# Nanobody substitutions against a phage integrase SAM-like domain protein

The target was a phage integrase SAM-like domain-containing protein from Flavobacterium saccharophilum.

Target sequence: MPSILKIYFYLKSEKVNRKDESPVYARLWHEQNSITIATGQYISKERWDFTDKLRTALRIGKEKELRKSLDNFELEIKNIFYGSFFRGHDFSLTKLKNEFIGKKNKERNHCSIDSANQY

Starting nanobody, numbered sequentially: QVQLVESGGGLVQAGDSLRLSCAASGRTFDVVFTGWFRQALGKEREFVAVINVLDNRKYYTDSVKGRFTISRDNAKNTVYLQMNSLKPEDTAVYYCARREGGGWGGPYGPSKYDYWGQGTQVTVSS

Backbone model:
Amino acid sequence: MPSILKIYFYLKSEKVNRKDESPVYARLWHEQNSITIATGQYISKERWDFTDKLRTALRIGKEKELRKSLDNFELEIKNIFYGSFFRGHDFSLTKLKNEFIGKKNKERNHCSIDSANQY
Amino acid sequence: QVQLVESGGGLVQAGDSLRLSCAASGRTFDVVFTGWFRQALGKEREFVAVINVLDNRKYYTDSVKGRFTISRDNAKNTVYLQMNSLKPEDTAVYYCARREGGGWGGPYGPSKYDYWGQGTQVTVSS
């Protein structure tokens, strides 16, 4: 049976923009390898720490949209990982990342539904 | 398989220092949080100090802040707890804990940790 893809979201709090917000990153692990992908999401350290403590109770619009965005990020990545793109093909985290980024770019130009993706 | 082995506990007097070590063996690449919990007799296991290995952020329970320092040696796959100005209230079994990747959330709940050491006793006499 194929191995498991692990995903964890964290804040790179050393990077701060003009709004006192830091970028949220995803760390992906597969077997003994890992890769990092920027989520494109930003949040202040204060609000991130609050989310960590009370994630199930959060209902504030911005934090709710962050949760939805990170949930969608995880779903898209897992759909590629478990989908037909890697059936009979060599897997790598780099190929997964590149396919994910490529799909995000193509969504701006046209709606593209790969026959292997299911969401 | 992951194995965590604590060392450095013992009997000391109030005001003394101890340094706990936790050596990890086996799979080491997917750790997110590693650090220390403690359990006093008749109490629940409580958060003491943890480091997030992805961003190097350190977390301490309030009662040890300023007295305890967590640190990590990546080359030795070992986490340390320097305990200064020990008090009788610090008497407990200290457990090393490790949380691997998956999901998200902070370091505080013991139920989120995947691997535990056997514990090392720290006893602080008055």
């Amino acid at each position: 049976m194929p191995s498991i893809l692990k995903i964890y979201f964290y804040l790179k709090s050393e990077k701060v923009n003009r709004k006192d917000e830091s970028p949220v990153y995803a760390r992906l692990w597969h077997e003994q390898n890992s890769i990092t992908i920027a989520t494109g999401q930003y949040i202040s350290k204060e609000r991130w720490d609050f989310t960590d403590k009370l994630r199930t109770a959060l209902r504030i619009g911005k934090e709710k949209e962050l949760r939805k965005s990170l949930d969608n990020f995880e779903l898209e990545i897992k759909n590629i990982f478990y989908g037909s793109f890697f059936r009979g093909h060599d897997f790598s985290l780099t190929k997964l990342k590149n396919e994910f980024i490529g799909k995000k770019n193509k969504e701006r130009n046209h709606c593209s539904i790969d026959s292997a993706n299911q969401y | 398989q992951v194995q965590l082995v604590e060392s450095g506990g013992g009997l000391v007097q109030a005001g003394d220092s101890l340094r706990l070590s936790c050596a990890a063996s086996g799979r080491t690449f997917d750790v997110v949080f590693t650090g220390w919990f403690r359990q006093a007799l008749g109490k629940e296991r409580e958060f003491v100090a943890v480091i997030n290995v992805l961003d190097n952020r350190k977390y301490y329970t309030d009662s040890v802040k300023g007295r305890f320092t967590i640190s990590r040696d990546n080359a030795k796959n070992t986490v340390y707890l320097q305990m200064n100005s020990l008090k009788p209230e610090d008497t407990a079994v200290y457990y090393c804990a490790r949380r691997e990747g998956g999901g998200w959330g902070g370091p505080y709940g013991p139920s989120k940790y995947d691997y535990w050491g056997q514990g090392t006793q720290v006893t602080v006499s008055s």

Every structure and effect described here came from computational prediction, not measurement.

## p.Val32Ile and p.Arg57Asp

The binder's Val32, in CDR1, lay against target Tyr8 and Trp29, while Arg57, in CDR2, pressed on the similarly charged target Lys45. The double mutant seemed, by prediction, to bind more strongly than the starting design and became the baseline. Ile32 kept both aromatic neighbours, and Asp57 formed a salt bridge with Lys45 and a hydrogen bond to target Ser13. Turning repulsion into attraction plausibly helped, although neither substitution was tested alone.

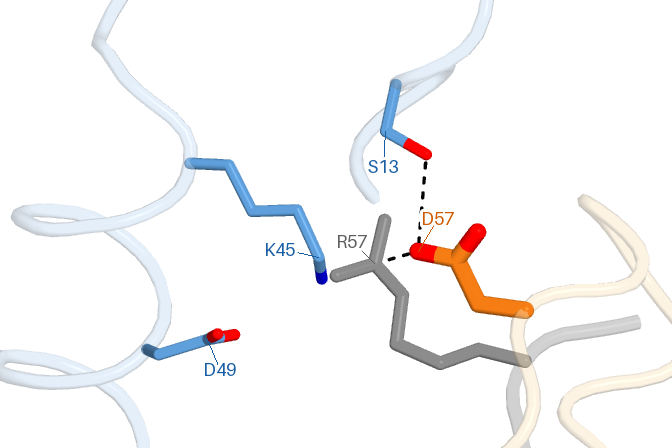
The p.Arg57Asp site, with the old side chain gray, the new one orange, and target Ser13, Lys45 and Asp49 blue. Each close-up shows one of several predicted models, with close polar atoms joined by dashes; the text goes by what most predictions agree on, which may be fewer bonds.

## p.Phe29Lys

Phe29, in CDR1, rested on target Glu31 and Gln32 and hydrogen-bonded through its backbone to target Trp29. With lysine introduced, predicted binding weakened sharply. The mutant could not be placed reliably; the position may need a hydrophobic side chain despite the nearby glutamate.

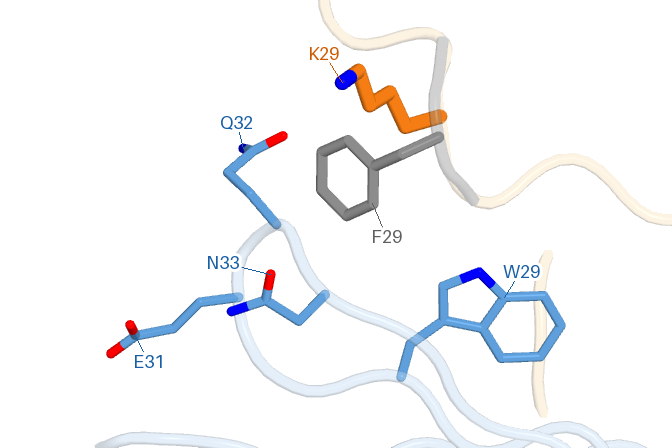
Close-up of p.Phe29Lys with target Trp29, Glu31, Gln32 and Asn33.

## p.Asp55Asn

Asp55, in CDR2, leaned on target Tyr10. Set against the baseline, the mutant was predicted to bind much more tightly, and it was carried forward. Asn55 hydrogen-bonded to the backbone of target Leu11, and binder Tyr59 gained a hydrogen bond to target Asp49. An amide can donate hydrogen bonds where a carboxylate cannot, which probably suited this stretch of backbone.

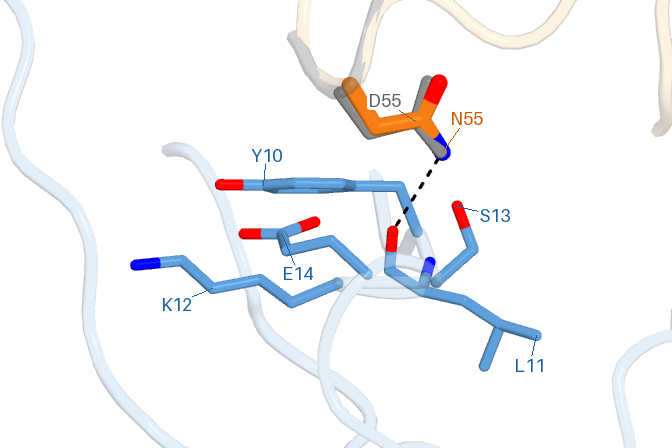
Close-up of p.Asp55Asn with target residues Tyr10 through Glu14.

## p.Gly105Lys and p.Tyr108Asp

In CDR3, the Gly105 backbone hydrogen-bonded to target Tyr8, and Tyr108 lay against target Lys53. This mutant appeared in the modelling to bind far less strongly than the baseline. No dependable pose emerged. Crowding at the glycine or loss of the aromatic ring could have been responsible.

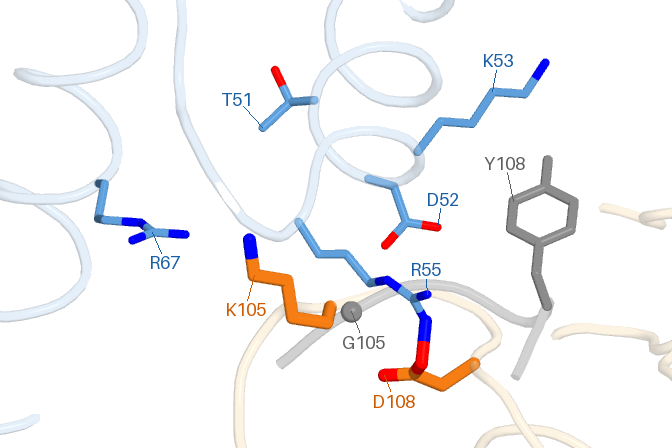
Close-up of p.Gly105Lys and p.Tyr108Asp with target Asp52, Lys53, Arg55 and Arg67.

## p.Asp57Leu and p.Tyr59Asn

Binder Asp57 held target Ser13 and Lys45, and its CDR2 neighbour Tyr59 bonded to target Asp49. Once both were replaced, computed binding fell steeply. Leu57 made only nonpolar contact with Ser13 and Lys45, and the shorter Asn59 hardly reached Lys45 or Asp49. Losing the polar bonds was the likely cost.

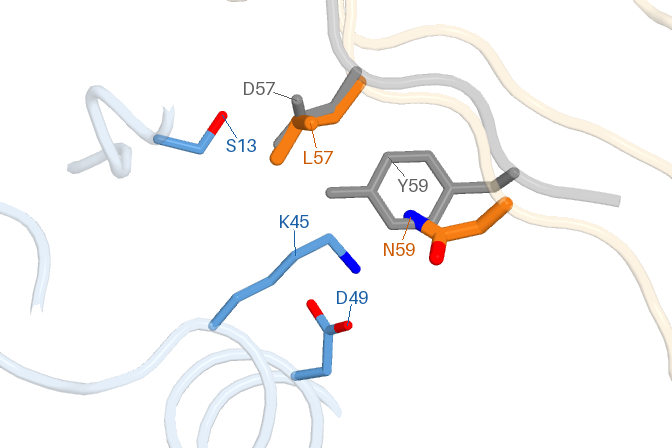
Close-up of p.Asp57Leu and p.Tyr59Asn with target Ser13, Lys45 and Asp49.

## p.Gly102Glu

Gly102, in CDR3, grazed target Lys6, Ile7, Tyr8 and Trp29. Between mutant and baseline, the mutant was the far weaker predicted binder. Glu102 made only glancing contacts, while binder Gly103 gained backbone hydrogen bonds to target Ile7 and Phe9, and Trp104 reached target Trp48. These contacts did not explain the loss.

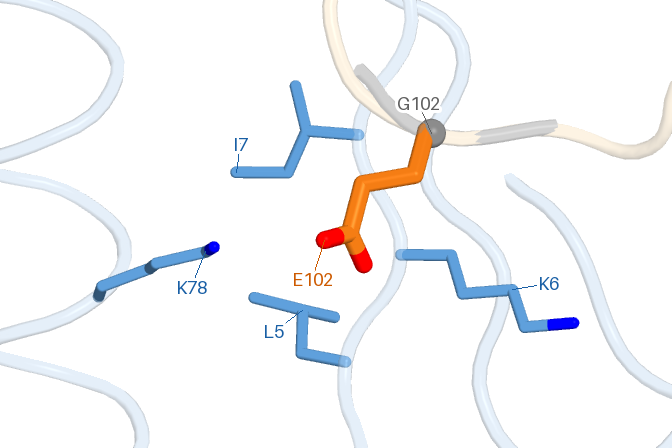
Close-up of p.Gly102Glu with target Leu5, Lys6, Ile7 and Lys78.

## p.Tyr59Lys and p.Gly102Asp

Binder Tyr59 bonded to target Asp49, and Gly102 skimmed the strand around target Ile7. Binding looked much weaker in the prediction than for the baseline. Lys59 formed salt bridges with target Asp49 and Asp52 but approached the positive Lys45. Asp102 made little contact, and binder Phe29 lost its packing against target Trp29. Given the glutamate result, an acid at 102 may have been enough to do the damage.

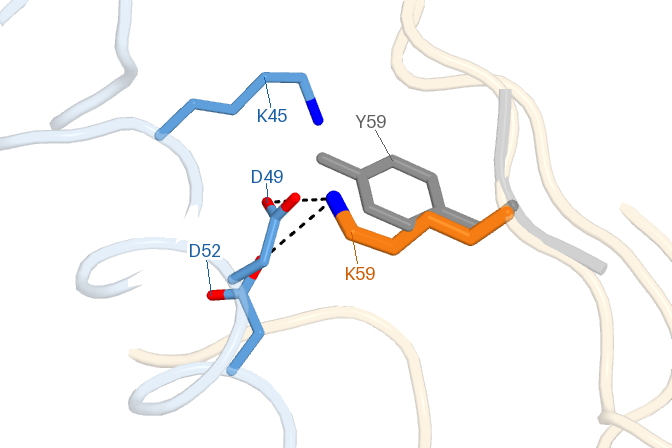
Close-up of p.Tyr59Lys with target Lys45, Asp49 and Asp52.

## p.Leu54Ile and p.Tyr59Glu

Leu54, in CDR2, nestled against target Tyr10, Arg27 and Trp29, while Tyr59 engaged target Asp49. With these substitutions in place, expected binding dropped greatly. The pose was uncertain. Glutamate might have repelled Asp49, or the β-branched isoleucine might have fitted poorly.

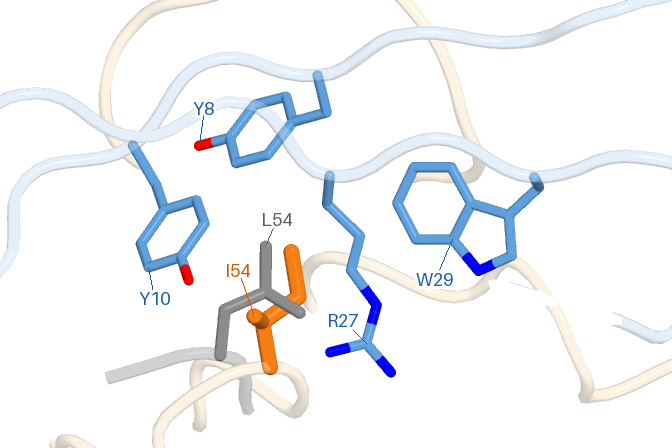
Close-up of p.Leu54Ile with target Tyr8, Tyr10, Arg27 and Trp29.

## p.Asp30Phe and p.Lys112Glu

Asp30, in CDR1, formed a salt bridge with target Lys6 and touched Trp29; Lys112, in CDR3, had no lasting partner. Compared with the baseline, the mutant was a weaker binder in the model. Phe30 lay on target Trp29 and Glu31, and Glu112 paired with target Arg55. Both salt bridges to Lys6, from binder positions 30 and 100, disappeared, as did some Phe29 packing. The bulky ring may have displaced its neighbour.

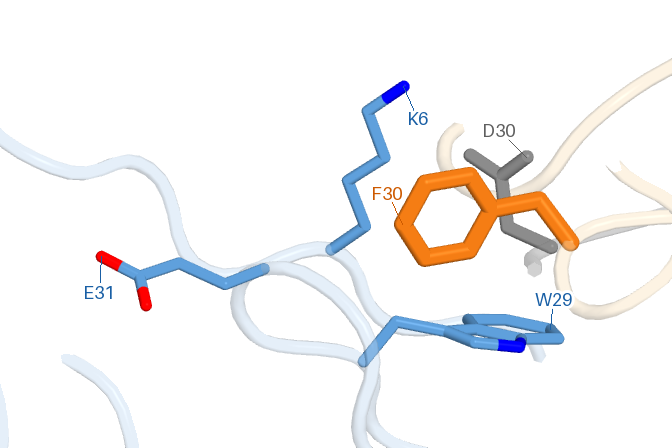
Close-up of p.Asp30Phe with target Lys6, Trp29 and Glu31.

## p.Trp104Ile

Trp104, in CDR3, sat among target Phe9, Leu58, Arg67 and Leu70. The isoleucine mutant seemed to bind less strongly than the baseline, as computed. Ile104 contacted only target Thr56, suggesting that it was too small to span the pocket the indole had filled.

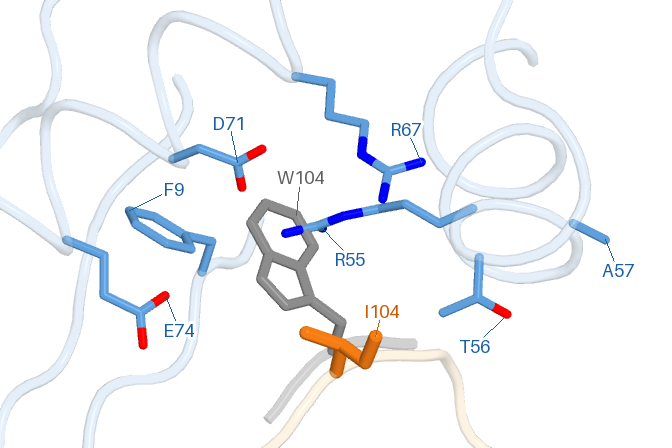
Close-up of p.Trp104Ile with nearby target residues, including Phe9, Thr56 and Arg67.

## p.Asp30Pro and p.Asp57His

These binder aspartates formed salt bridges with target Lys6 and Lys45, respectively. When proline and histidine went in, predicted binding weakened greatly. No trustworthy complex was obtained. Histidine lacked the negative charge that complemented Lys45, and proline may have distorted CDR1.

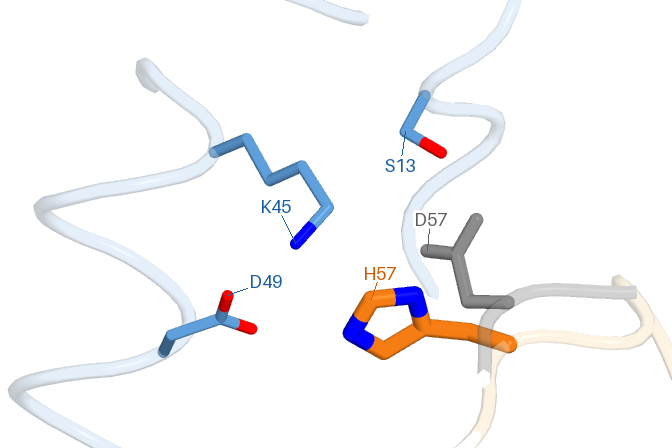
Close-up of p.Asp57His with target Ser13, Lys45 and Asp49.

## p.Asp57Gly and p.Tyr59Met

Binder Asp57 and Tyr59 together tied CDR2 to target Ser13, Lys45 and Asp49. Mutant versus baseline, the prediction was far weaker binding for the mutant. Neither new residue kept a stable contact, again pointing to the value of this polar pair.

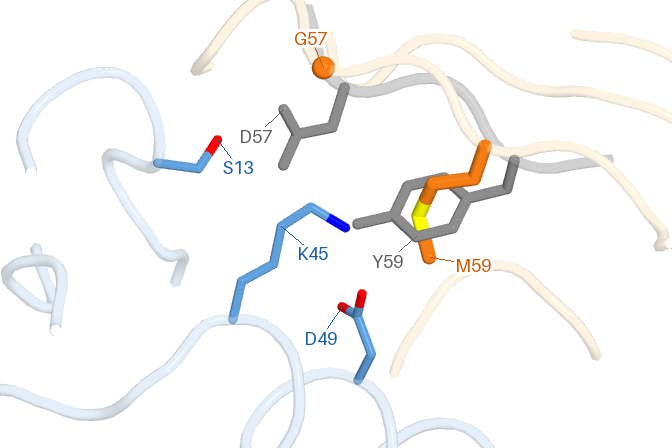
Close-up of p.Asp57Gly and p.Tyr59Met with target Ser13, Lys45 and Asp49.

## p.Asp30Asn and p.Ser111Glu

Binder Asp30 engaged target Lys6 and Trp29, whereas Ser111, in CDR3, made no consistent contact. The mutant appeared to bind more strongly in the model and became the new baseline. Asn30 stayed against Trp29, and Glu111 formed a salt bridge with target Arg55. Both Lys6 bridges and the packing of binder Phe29 against Trp29 were lost, so these were apparently dispensable. The Arg55 bridge may have helped, but its effect was not isolated, and a similar bridge from Glu112 had not rescued that earlier mutant.

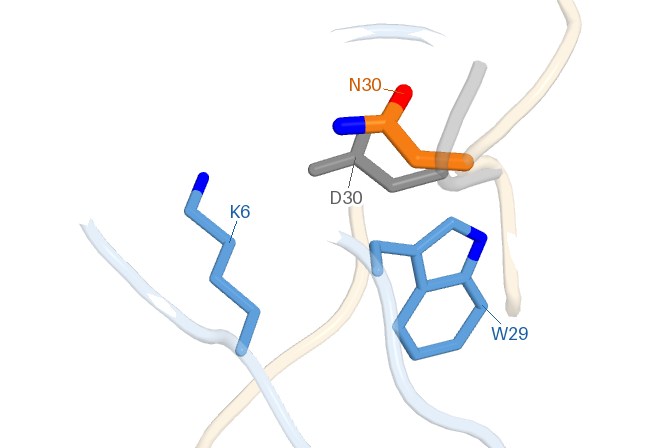
Close-up of p.Asp30Asn with target Lys6 and Trp29.

## p.Phe29Ile

Binder Phe29 still touched target Glu31 and Gln32 and made its backbone bond to Trp29. With isoleucine introduced, predicted binding stayed about the same, and the baseline was kept. Ile29 preserved that bond and settled against target Gln32 and Asn33. Considering the lysine result, hydrophobicity seemed to matter more here than aromaticity.

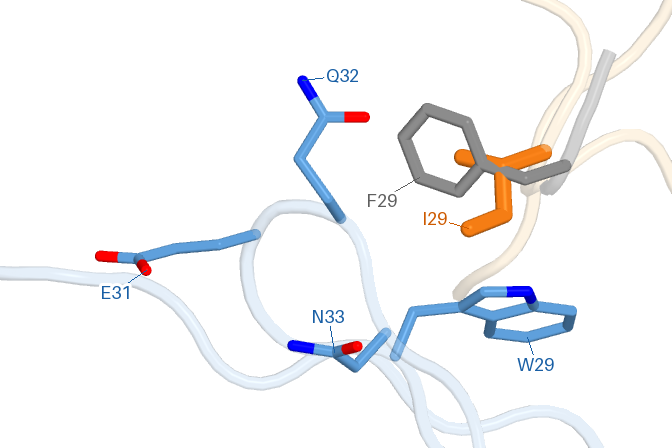
Close-up of p.Phe29Ile with target Trp29, Glu31, Gln32 and Asn33.

## p.Leu54Val

Binder Leu54 lay on target Tyr10, Arg27 and Trp29, all in strands. Next to the baseline, this mutant was computed to bind much more weakly. Val54 touched Tyr8, Tyr10 and Trp29 but no longer Arg27. Binder Asn52 gained a hydrogen bond to Tyr8, but the backbone bonds from binder Phe29 and Gly105 were lost. The shorter side chain probably shifted the whole interface.

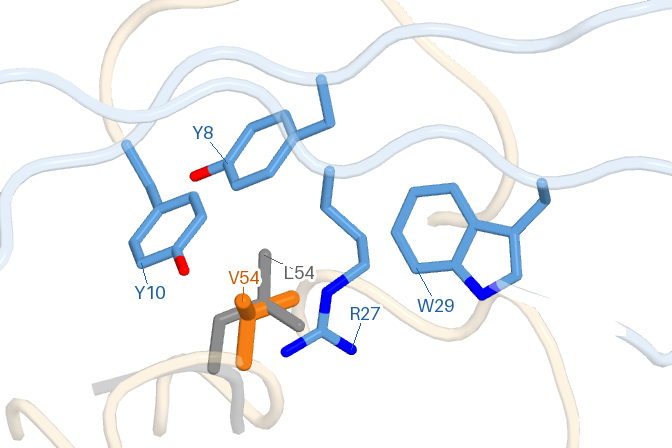
Close-up of p.Leu54Val with target Tyr8, Tyr10, Arg27 and Trp29.

## p.Asp57Trp

Binder Asp57 bonded to target Ser13 and Lys45. On prediction, the tryptophan mutant seemed to bind far less strongly than the baseline. Its placement was unreliable, but a large neutral ring presumably could not stand in for the compact carboxylate.

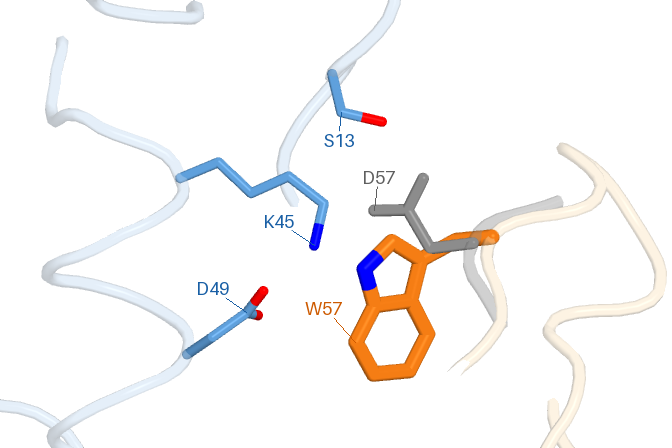
Close-up of p.Asp57Trp, laid onto the earlier design's pose, with target Ser13, Lys45 and Asp49.

## p.Leu54Tyr and p.Gly106Lys

Binder Leu54 contacted target Tyr10, Arg27 and Trp29, and the backbone of Gly106, in CDR3, hydrogen-bonded to target Asp52. With both enlarged, expected binding declined sharply. The model settled on no credible arrangement; either larger side chain could have crowded the interface.

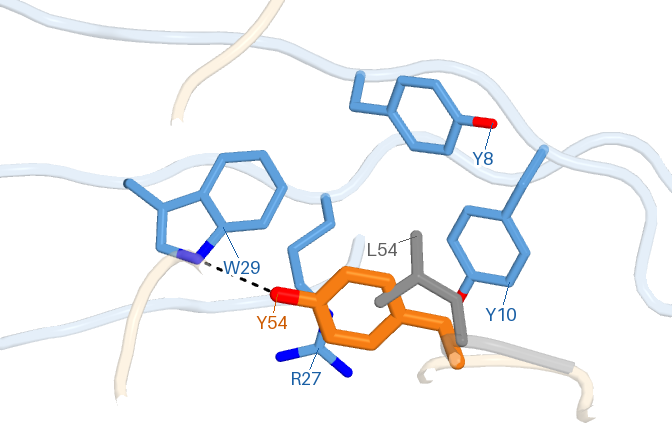
Close-up of p.Leu54Tyr with target Tyr8, Tyr10, Arg27 and Trp29.

## The resulting design

The best design carried p.Asp30Asn, p.Val32Ile, p.Asp55Asn, p.Arg57Asp and p.Ser111Glu. It had a confidently modelled interface and was predicted to bind far more strongly than the starting nanobody.

Final sequence: QVQLVESGGGLVQAGDSLRLSCAASGRTFNVIFTGWFRQALGKEREFVAVINVLNNDKYYTDSVKGRFTISRDNAKNTVYLQMNSLKPEDTAVYYCARREGGGWGGPYGPEKYDYWGQGTQVTVSS

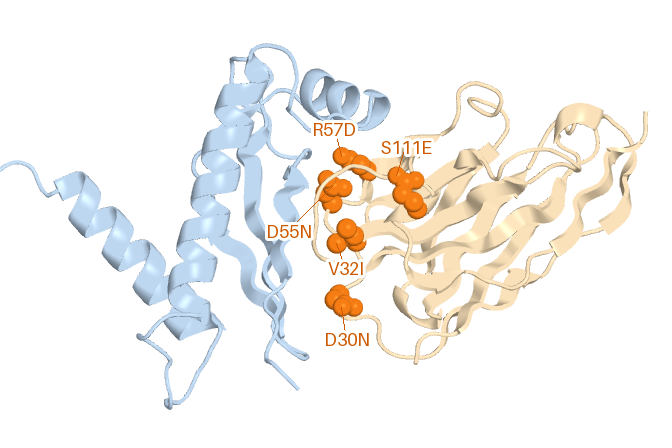
The whole final complex, with the target pale blue, the binder pale orange and the substituted side chains as orange spheres.

## What the predictions favored

The predictions favored hydrophobic cover for the target's strand face around Tyr8, Tyr10 and Trp29, supplied by binder Ile32, Phe33 and especially Leu54. Binder position 29 accepted phenylalanine or isoleucine, and Trp104 suited the pocket bounded by target Phe9, Leu58, Arg67 and Leu70.

Around this core they favored matched polar groups on the binder: Asn55 for the target's Leu11 backbone, Asp57 for Ser13 and Lys45, and Tyr59 for Asp49. Asn30 and Glu111, the latter facing target Arg55, were favored as a pair.

They disfavored lysine at binder position 29, smaller side chains at 54 or 104, bulk at 57 and acids at 102. Mutants replacing Tyr59, Gly105, Gly106 or Tyr108 also fared badly, though always with a second substitution. Extra salt bridges alone did not guarantee tighter predicted binding.